# Design review: a minibinder against Bacteroides 3-hydroxylacyl-ACP dehydratase

A glycine at the start of a helix, its backbone open to hydrogen bonding, marked this site on Bacteroides 3-hydroxylacyl-ACP dehydratase. Beside it lay a hydrophobic patch and a strand edge.

Target sequence: MLLDNFYTILSSELSDSTAWIIQIELNPGHPVYQGHFPGHPVVPGVCLLQLIKECVEDIRQQKLQVAQVSSCKFLSAINPIVTPYISVALTFKETGEGILQLQAEGTVKEGIVKENIVKENSVKEYTIEENSVEENTVKNECFIKLKAALTPTV

Starting binder, 68 residues: MKEIKTEKQLRKELESGKVKEYIVIATIAQVPEGDKIFNVLLEVLEKEDISIFLDFEDGIWYLIAKIH

The two are predicted to dock like this:
Amino acid sequence: MLLDNFYTILSSELSDSTAWIIQIELNPGHPVYQGHFPGHPVVPGVCLLQLIKECVEDIRQQKLQVAQVSSCKFLSAINPIVTPYISVALTFKETGEGILQLQAEGTVKEGIVKENIVKENSVKEYTIEENSVEENTVKNECFIKLKAALTPTV
Amino acid sequence: MKEIKTEKQLRKELESGKVKEYIVIATIAQVPEGDKIFNVLLEVLEKEDISIFLDFEDGIWYLIAKIH
Repeated sequence: MLLDNFYTILSSELSDSTAWIIQIELNPGHPVYQGHFPGHPVVPGVCLLQLIKECVEDIRQQKLQVAQVSSCKFLSAINPIVTPYISVALTFKETGEGILQLQAEGTVKEGIVKENIVKENSVKEYTIEENSVEENTVKNECFIKLKAALTPTV
Repeated sequence: MKEIKTEKQLRKELESGKVKEYIVIATIAQVPEGDKIFNVLLEVLEKEDISIFLDFEDGIWYLIAKIH
């Protein structure tokens, strides 16, 4: 896979009968960041789509492909060195014929407690958490919204 | 179907309107340009009926777009 060792799934939980919440750690050492971008790593949008698809495959234990993107909005850039922990919320439902209608949202995970630099920068409490509050009044910032159809592959 | 290698190439093809099916085949080193191409296709999605297929296989990713 192009995304070999790109991320690690930390947890996967069904939040209610229709939504899955996946906690993810990104690998800032992945080779893709050598070109995207030198000195300024940013998670590529196409890699986010592949990551989301792979999360659904893991839940379903089924190989899938992105058959049609209905909507995809990138709301902010993610630097995997600064914010390596993200959360993906997945809602999908089969509409017959094996097609899955997917809605996905990615958010930066609040509470990076073991970070080396955030503690120095924050002094007394985690500054990144405070800045997140500033941006969205306490909530994690959504960085991607996706609507797509996924179909089985052989 | 026309292979697209750069954002500039895609924008030129879209202006002409003669090609309706595109494919990108990319390795890890080519992801930065591929991501630019994908963003242009998302601009098209806002205005037109377009199907986008994306898959990753054996260190190569494929993006196929069809404008209807």

The binder's second helix placed D35 against that glycine, target G45, while its second strand ran along target V66 to V69. All complexes here were modeled, and all binding outcomes were predicted from them rather than measured. Each design was made from, and compared with, the best so far, called the template.

## D35E+S51P+F53Y

Binder D35 hydrogen-bonded to the backbone of target G45 and V46, S51 grazed target Q68, and F53 rested on target A67. Computed binding went down sharply, leaving no reliable pose. Glutamate may have overreached the backbone site, or proline may have distorted the strand.

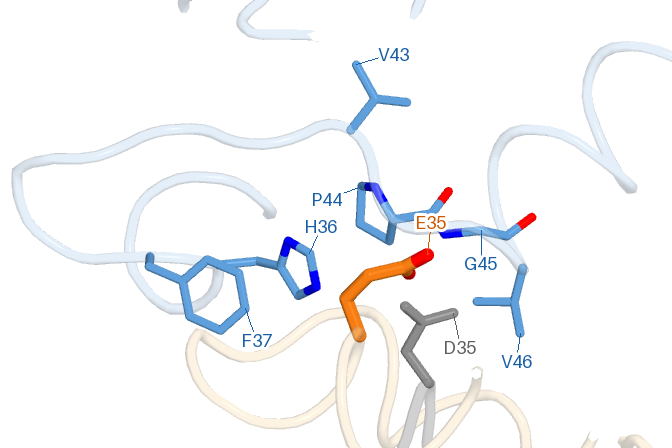
D35E near target P44, G45 and V46, with the old side chain gray, the new one orange and target residues blue. Throughout, dashed lines are the polar contacts of just the one model drawn; the discussion ignores those that don't recur across predictions.

## V31A+E46L+I52V

Binder V31 touched target V32 and P44, E46 formed a salt bridge with target K73, and I52 met target V69. The design was far inferior by the score and could not be placed confidently. Trimming two hydrophobic contacts while removing a charge pair probably cost too much.

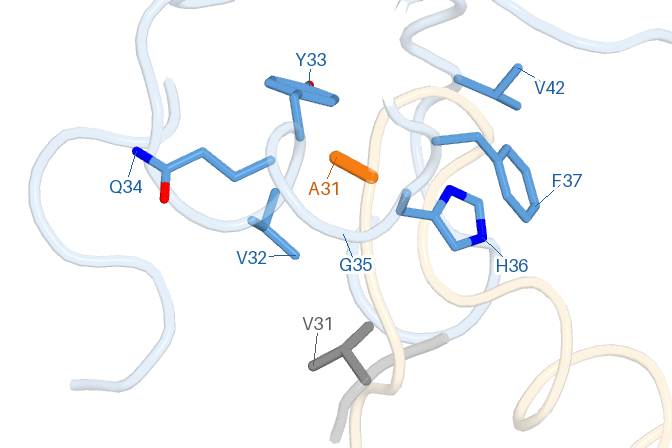
V31A near target V32, G35 and H36.

## V31W+P32Q+D35S

In the binder's helix, V31 met target V32 and P44, P32 met target G35 and H36, and D35 held the glycine site. Computed binding went down. W31 contacted target P44 and V46, Q32 contacted target G35 and F37, and S35 hydrogen-bonded to target H36. These contacts apparently could not replace aspartate's backbone bonds.

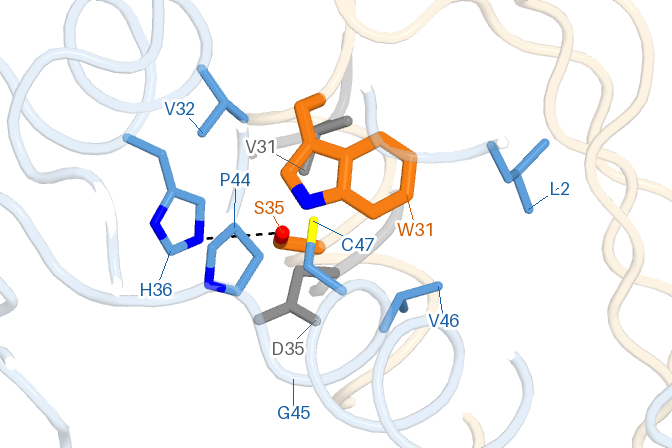
V31W+D35S near target H36, P44, G45 and V46.

## E46H+F53L

Binder E46 paired with target K73, and F53 covered target A67. Computed binding fell steeply, and no dependable pose emerged. Losing the salt bridge was a plausible cause, though neither change was tested alone.

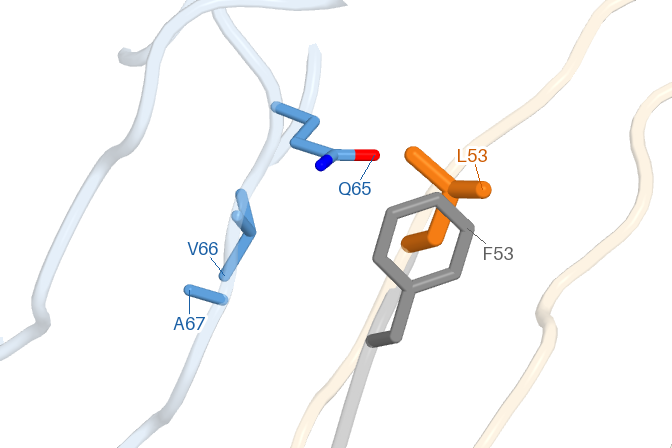
F53L beside target Q65, V66 and A67.

## D35S+I52L+F53E

Binder D35 bonded to target G45 and V46, while I52 and F53 lay on target V69 and A67. By the score this design was far inferior, its placement uncertain. Serine was probably too short to stand in for aspartate, and the strand changes may have compounded that.

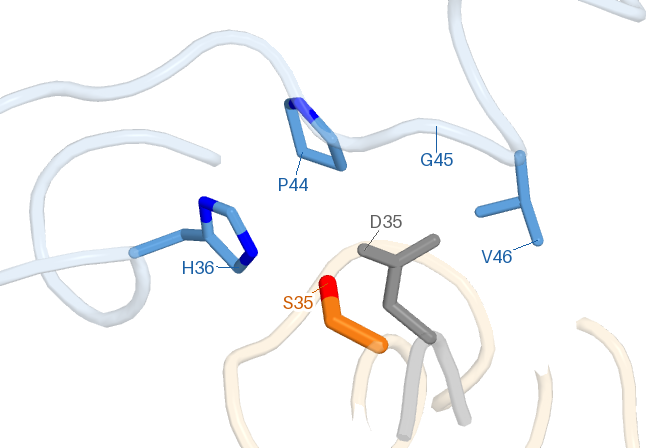
D35S near target H36, G45 and V46.

## P32E+F53Q

Binder P32 sat against target loop residue H36 and neighboring G35, and F53 against target A67. Computed binding went up, and both changes entered the template. E32 touched target H36 and F37, and Q53 kept the A67 contact. Binder I52 gained a backbone hydrogen bond to target Q68, while L54 shifted from target V46 to V66. Slightly better seating of the strand may have contributed.

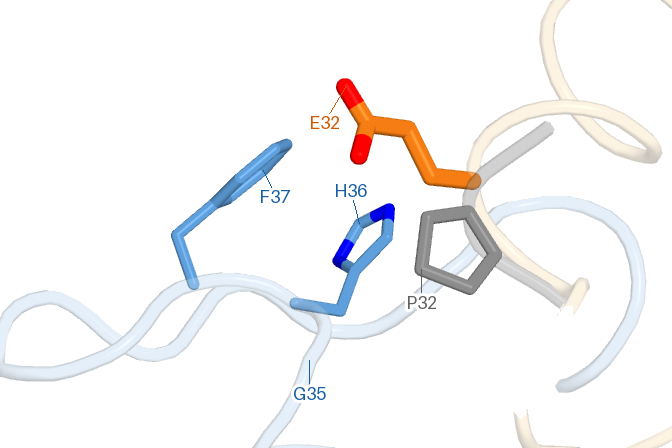
P32E beside target G35, H36 and F37.

## V31W+D35W+Q53W

Tryptophans replaced binder V31, on target V32 and P44; D35, at the glycine site; and Q53, on target A67. Computed binding dropped sharply, with no convincing complex. The large rings probably crowded the start of the target helix, and tryptophan could not accept aspartate's hydrogen bonds.

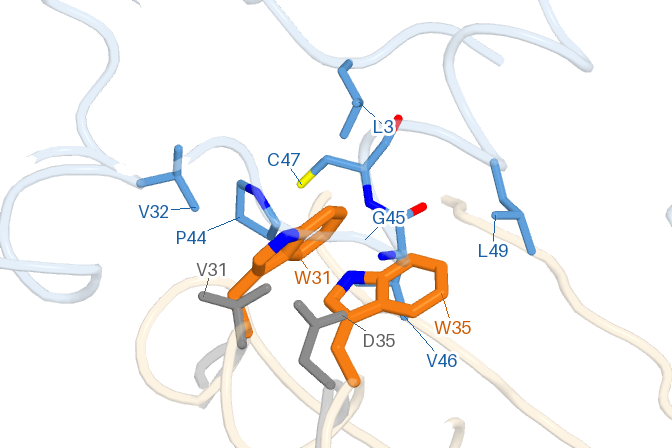
D35W+V31W near target V32, P44, G45 and V46.

## F38Y+E57V

Binder F38 nestled among target V46, L49, C72 and F74, whereas E57 had no lasting contact. The result was far inferior by the score and lacked a trustworthy pose. Burying a hydroxyl in that nonpolar patch seemed the likelier problem.

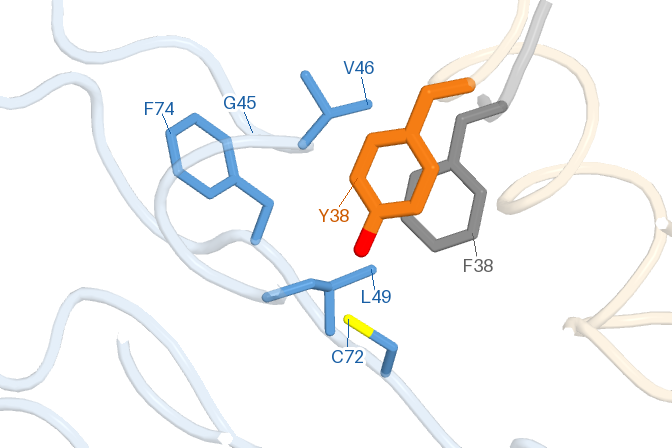
F38Y among target V46, L49, C72 and F74.

## V31S+L54M

Binder V31 contacted target V32 and P44, while L54 touched target L49 and paired backbones with V66. Computed binding went far down, and the pose became uncertain. Serine may have given up useful hydrophobic packing, although methionine's flexibility could also have mattered.

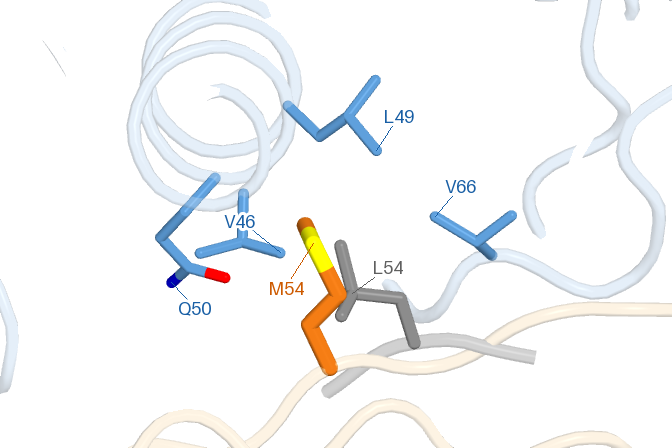
L54M near target V46, L49, Q50 and V66.

## S51N+D55N+F56Y

Along the binder's strand, S51 brushed target Q68, D55 formed a salt bridge with target K53, and F56 lay on target L2, L3 and Q50. This design was superior by the score and became the template. N51 hydrogen-bonded to target Q68 and the A67 backbone, and Y56 added a bond to the target L2 backbone. The new bonds apparently outweighed the lost salt bridge, as N55 only skimmed target K53 and Q65.

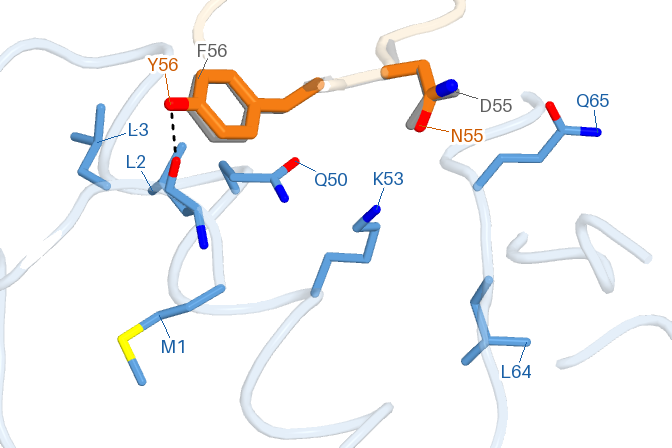
F56Y+D55N near target L2, L3, Q50 and K53.

## I28P+L54F

Binder loop residue I28 touched target L3 and V32, and L54 touched target L49 and V66. Computed binding held about level, so the template stayed. F54 additionally reached target V46 and Q50, but P28 merely grazed target L2. A gain and a loss may have canceled.

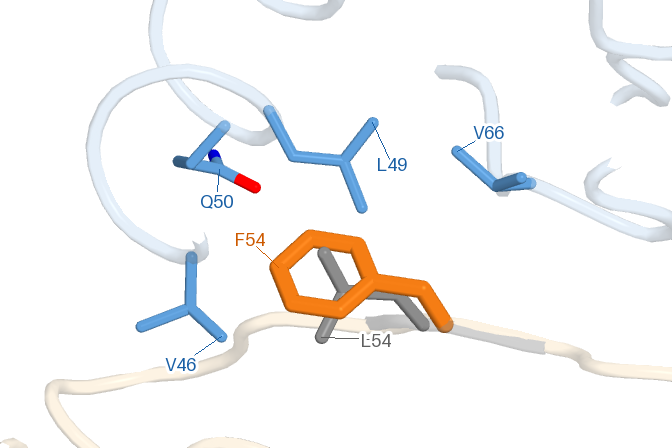
L54F among target V46, L49, Q50 and V66.

## I28Y+D35Q

Binder I28 leaned on target L3 and V32, and D35 bonded to the target G45 and V46 backbone. Computed binding went down. Y28 met target H30 and V32, and Q35 preserved both backbone bonds. Aspartate's negative charge, well suited to a helix's amino end, may therefore have mattered, though the tyrosine could share the blame.

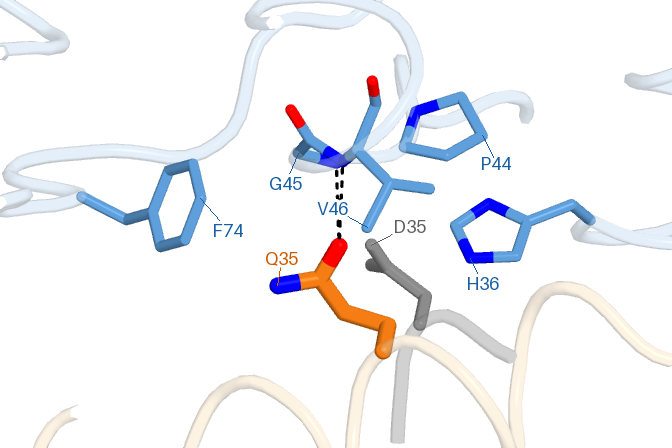
D35Q near target P44, G45 and V46.

## L10F+E32M+Q53F

Binder L10, in the first helix, made no regular target contact; E32 touched target H36 and F37, and Q53 touched target A67. The design proved far inferior by the score. F10 remained off the interface, M32 kept the same partners, and F53 moved to target Q65. The contacts did not explain so large a loss.

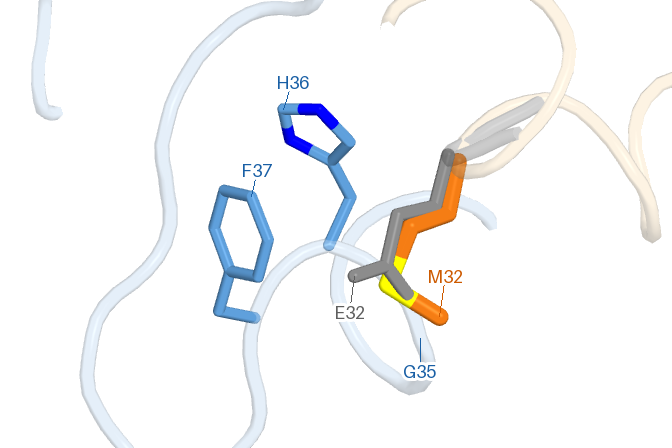
E32M beside target G35, H36 and F37.

## I28P+N39M+L54F

Binder I28 met target L3 and V32, N39 scarcely reached target F74, and L54 met target L49 and V66. Computed binding was essentially unchanged, and the template was retained. M39 settled against target F74 and F54 added target Q50, but P28 lost steady contact and binder Y56 left target L3. Proline may again have offset better packing elsewhere.

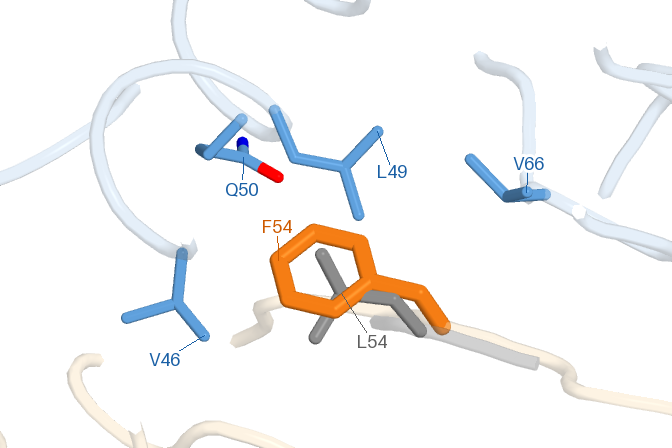
L54F near target L49, Q50 and V66.

## N39M+L54F+W61I

Binder N39 lay at the fringe of target F74, L54 on target L49 and V66, and third-strand W61 on target L3, V46 and C47. Computed binding went up sharply, and all three changes were carried forward. M39 engaged target F74, F54 spanned target V46, L49, Q50 and V66, and I61 kept only V46. Binder I28 moved from target V32 to C47. The smaller I61 may have made room for F54, but this design also differed from the previous one in keeping I28, so no single change earned the credit.

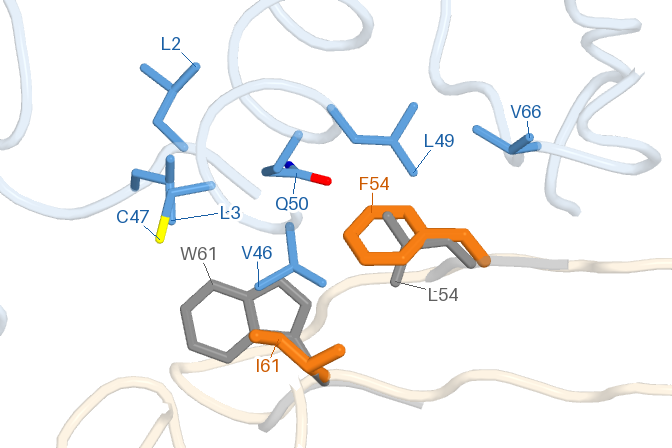
L54F+W61I near target L3, V46, C47 and L49.

## L42R+L45A+I52V

Binder L42 covered target C72 and F74, while L45 and I52 both pressed on target V69. By the score the design was far inferior, with no credible pose. A charge on the hydrophobic patch and thinner packing around V69 were both likely liabilities.

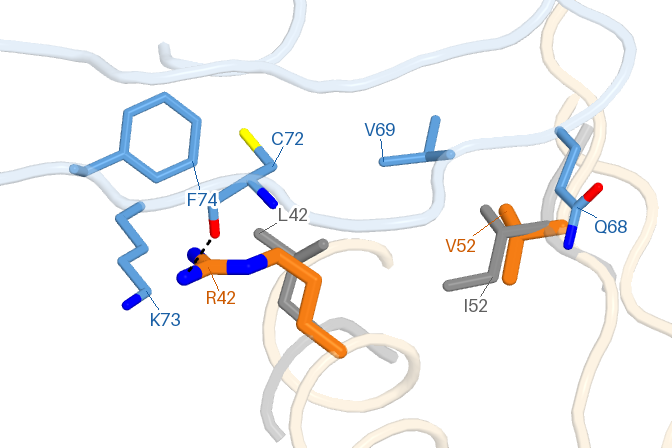
L42R+I52V near target V69, C72 and F74.

## E32I+N51S

Binder E32 touched target F37, and N51 hydrogen-bonded to target A67 and Q68. Computed binding declined. I32 shifted to target G35 and H36, while S51 lost both bonds, suggesting that asparagine's longer reach had been useful.

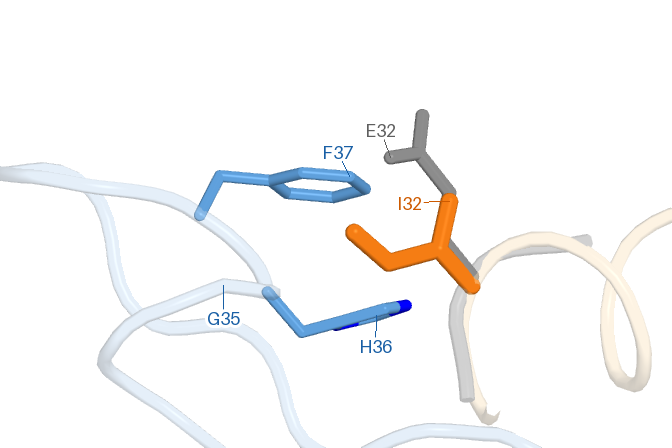
E32I beside target G35, H36 and F37.

## L45K+F54L

Binder L45 rested on target V69, and F54 sat among target V46, L49, Q50 and V66. This pair was inferior by the score. K45 bonded to the target V69 backbone and touched S70, while L54 fell short of target V46. Lost hydrophobic packing probably outweighed the added bond.

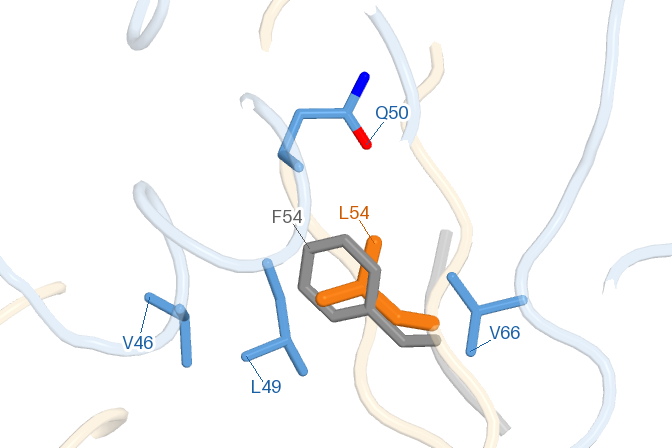
F54L among target V46, L49, Q50 and V66.

## L42A+E46Y+F54V

Binder L42 contacted target C72 and F74, E46 by now only brushed target K73, and F54 bridged the target's helix and strand. Computed binding went down steeply, and placement was unreliable. Shrinking two central hydrophobic side chains likely left gaps in the interface.

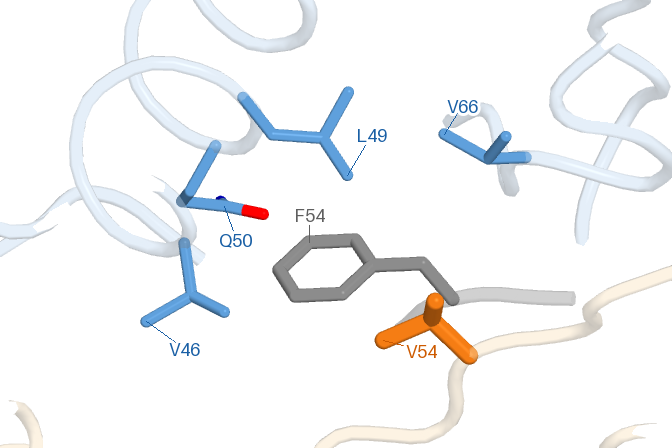
F54V near target V46, L49, Q50 and V66.

## P32E+N39M+S51N+F53Q+L54F+D55N+F56Y+W61I

The best design was the template completed by N39M+L54F+W61I. It was far superior to the start by the score, and its interface was confidently predicted.

Final sequence: MKEIKTEKQLRKELESGKVKEYIVIATIAQVEEGDKIFMVLLEVLEKEDINIQFNYEDGIIYLIAKIH

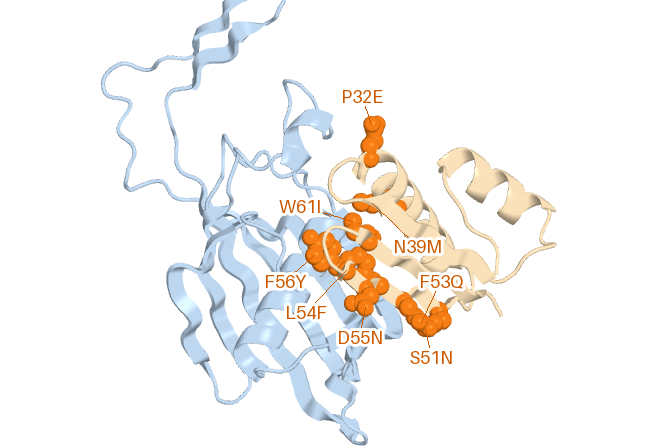
The final complex, with the target pale blue, the binder pale orange and side chains that differ from the start as orange spheres.

On the binder's helix, the predictions favored aspartate at 35, facing the backbone of target G45 and V46, with valine at 31 and glutamate at 32 nearby. They favored nonpolar F38, M39 and L42 around target F74, and L45 and I52 on target V69.

On the binder's strand, they favored backbone pairing with target V66 and V69, a hydrogen-bonding asparagine at 51, glutamine at 53 and tyrosine at 56. Phenylalanine at 54 did best alongside isoleucines at 28 and 61.

The changes to avoid, by these predictions, were replacing binder D35, shrinking hydrophobic residues at 31, 42, 52 or 54, and putting polar groups at 38, 42 or 45. Every design that replaced binder E46 also fared poorly. Because changes always came in groups, each of these preferences remained an inference.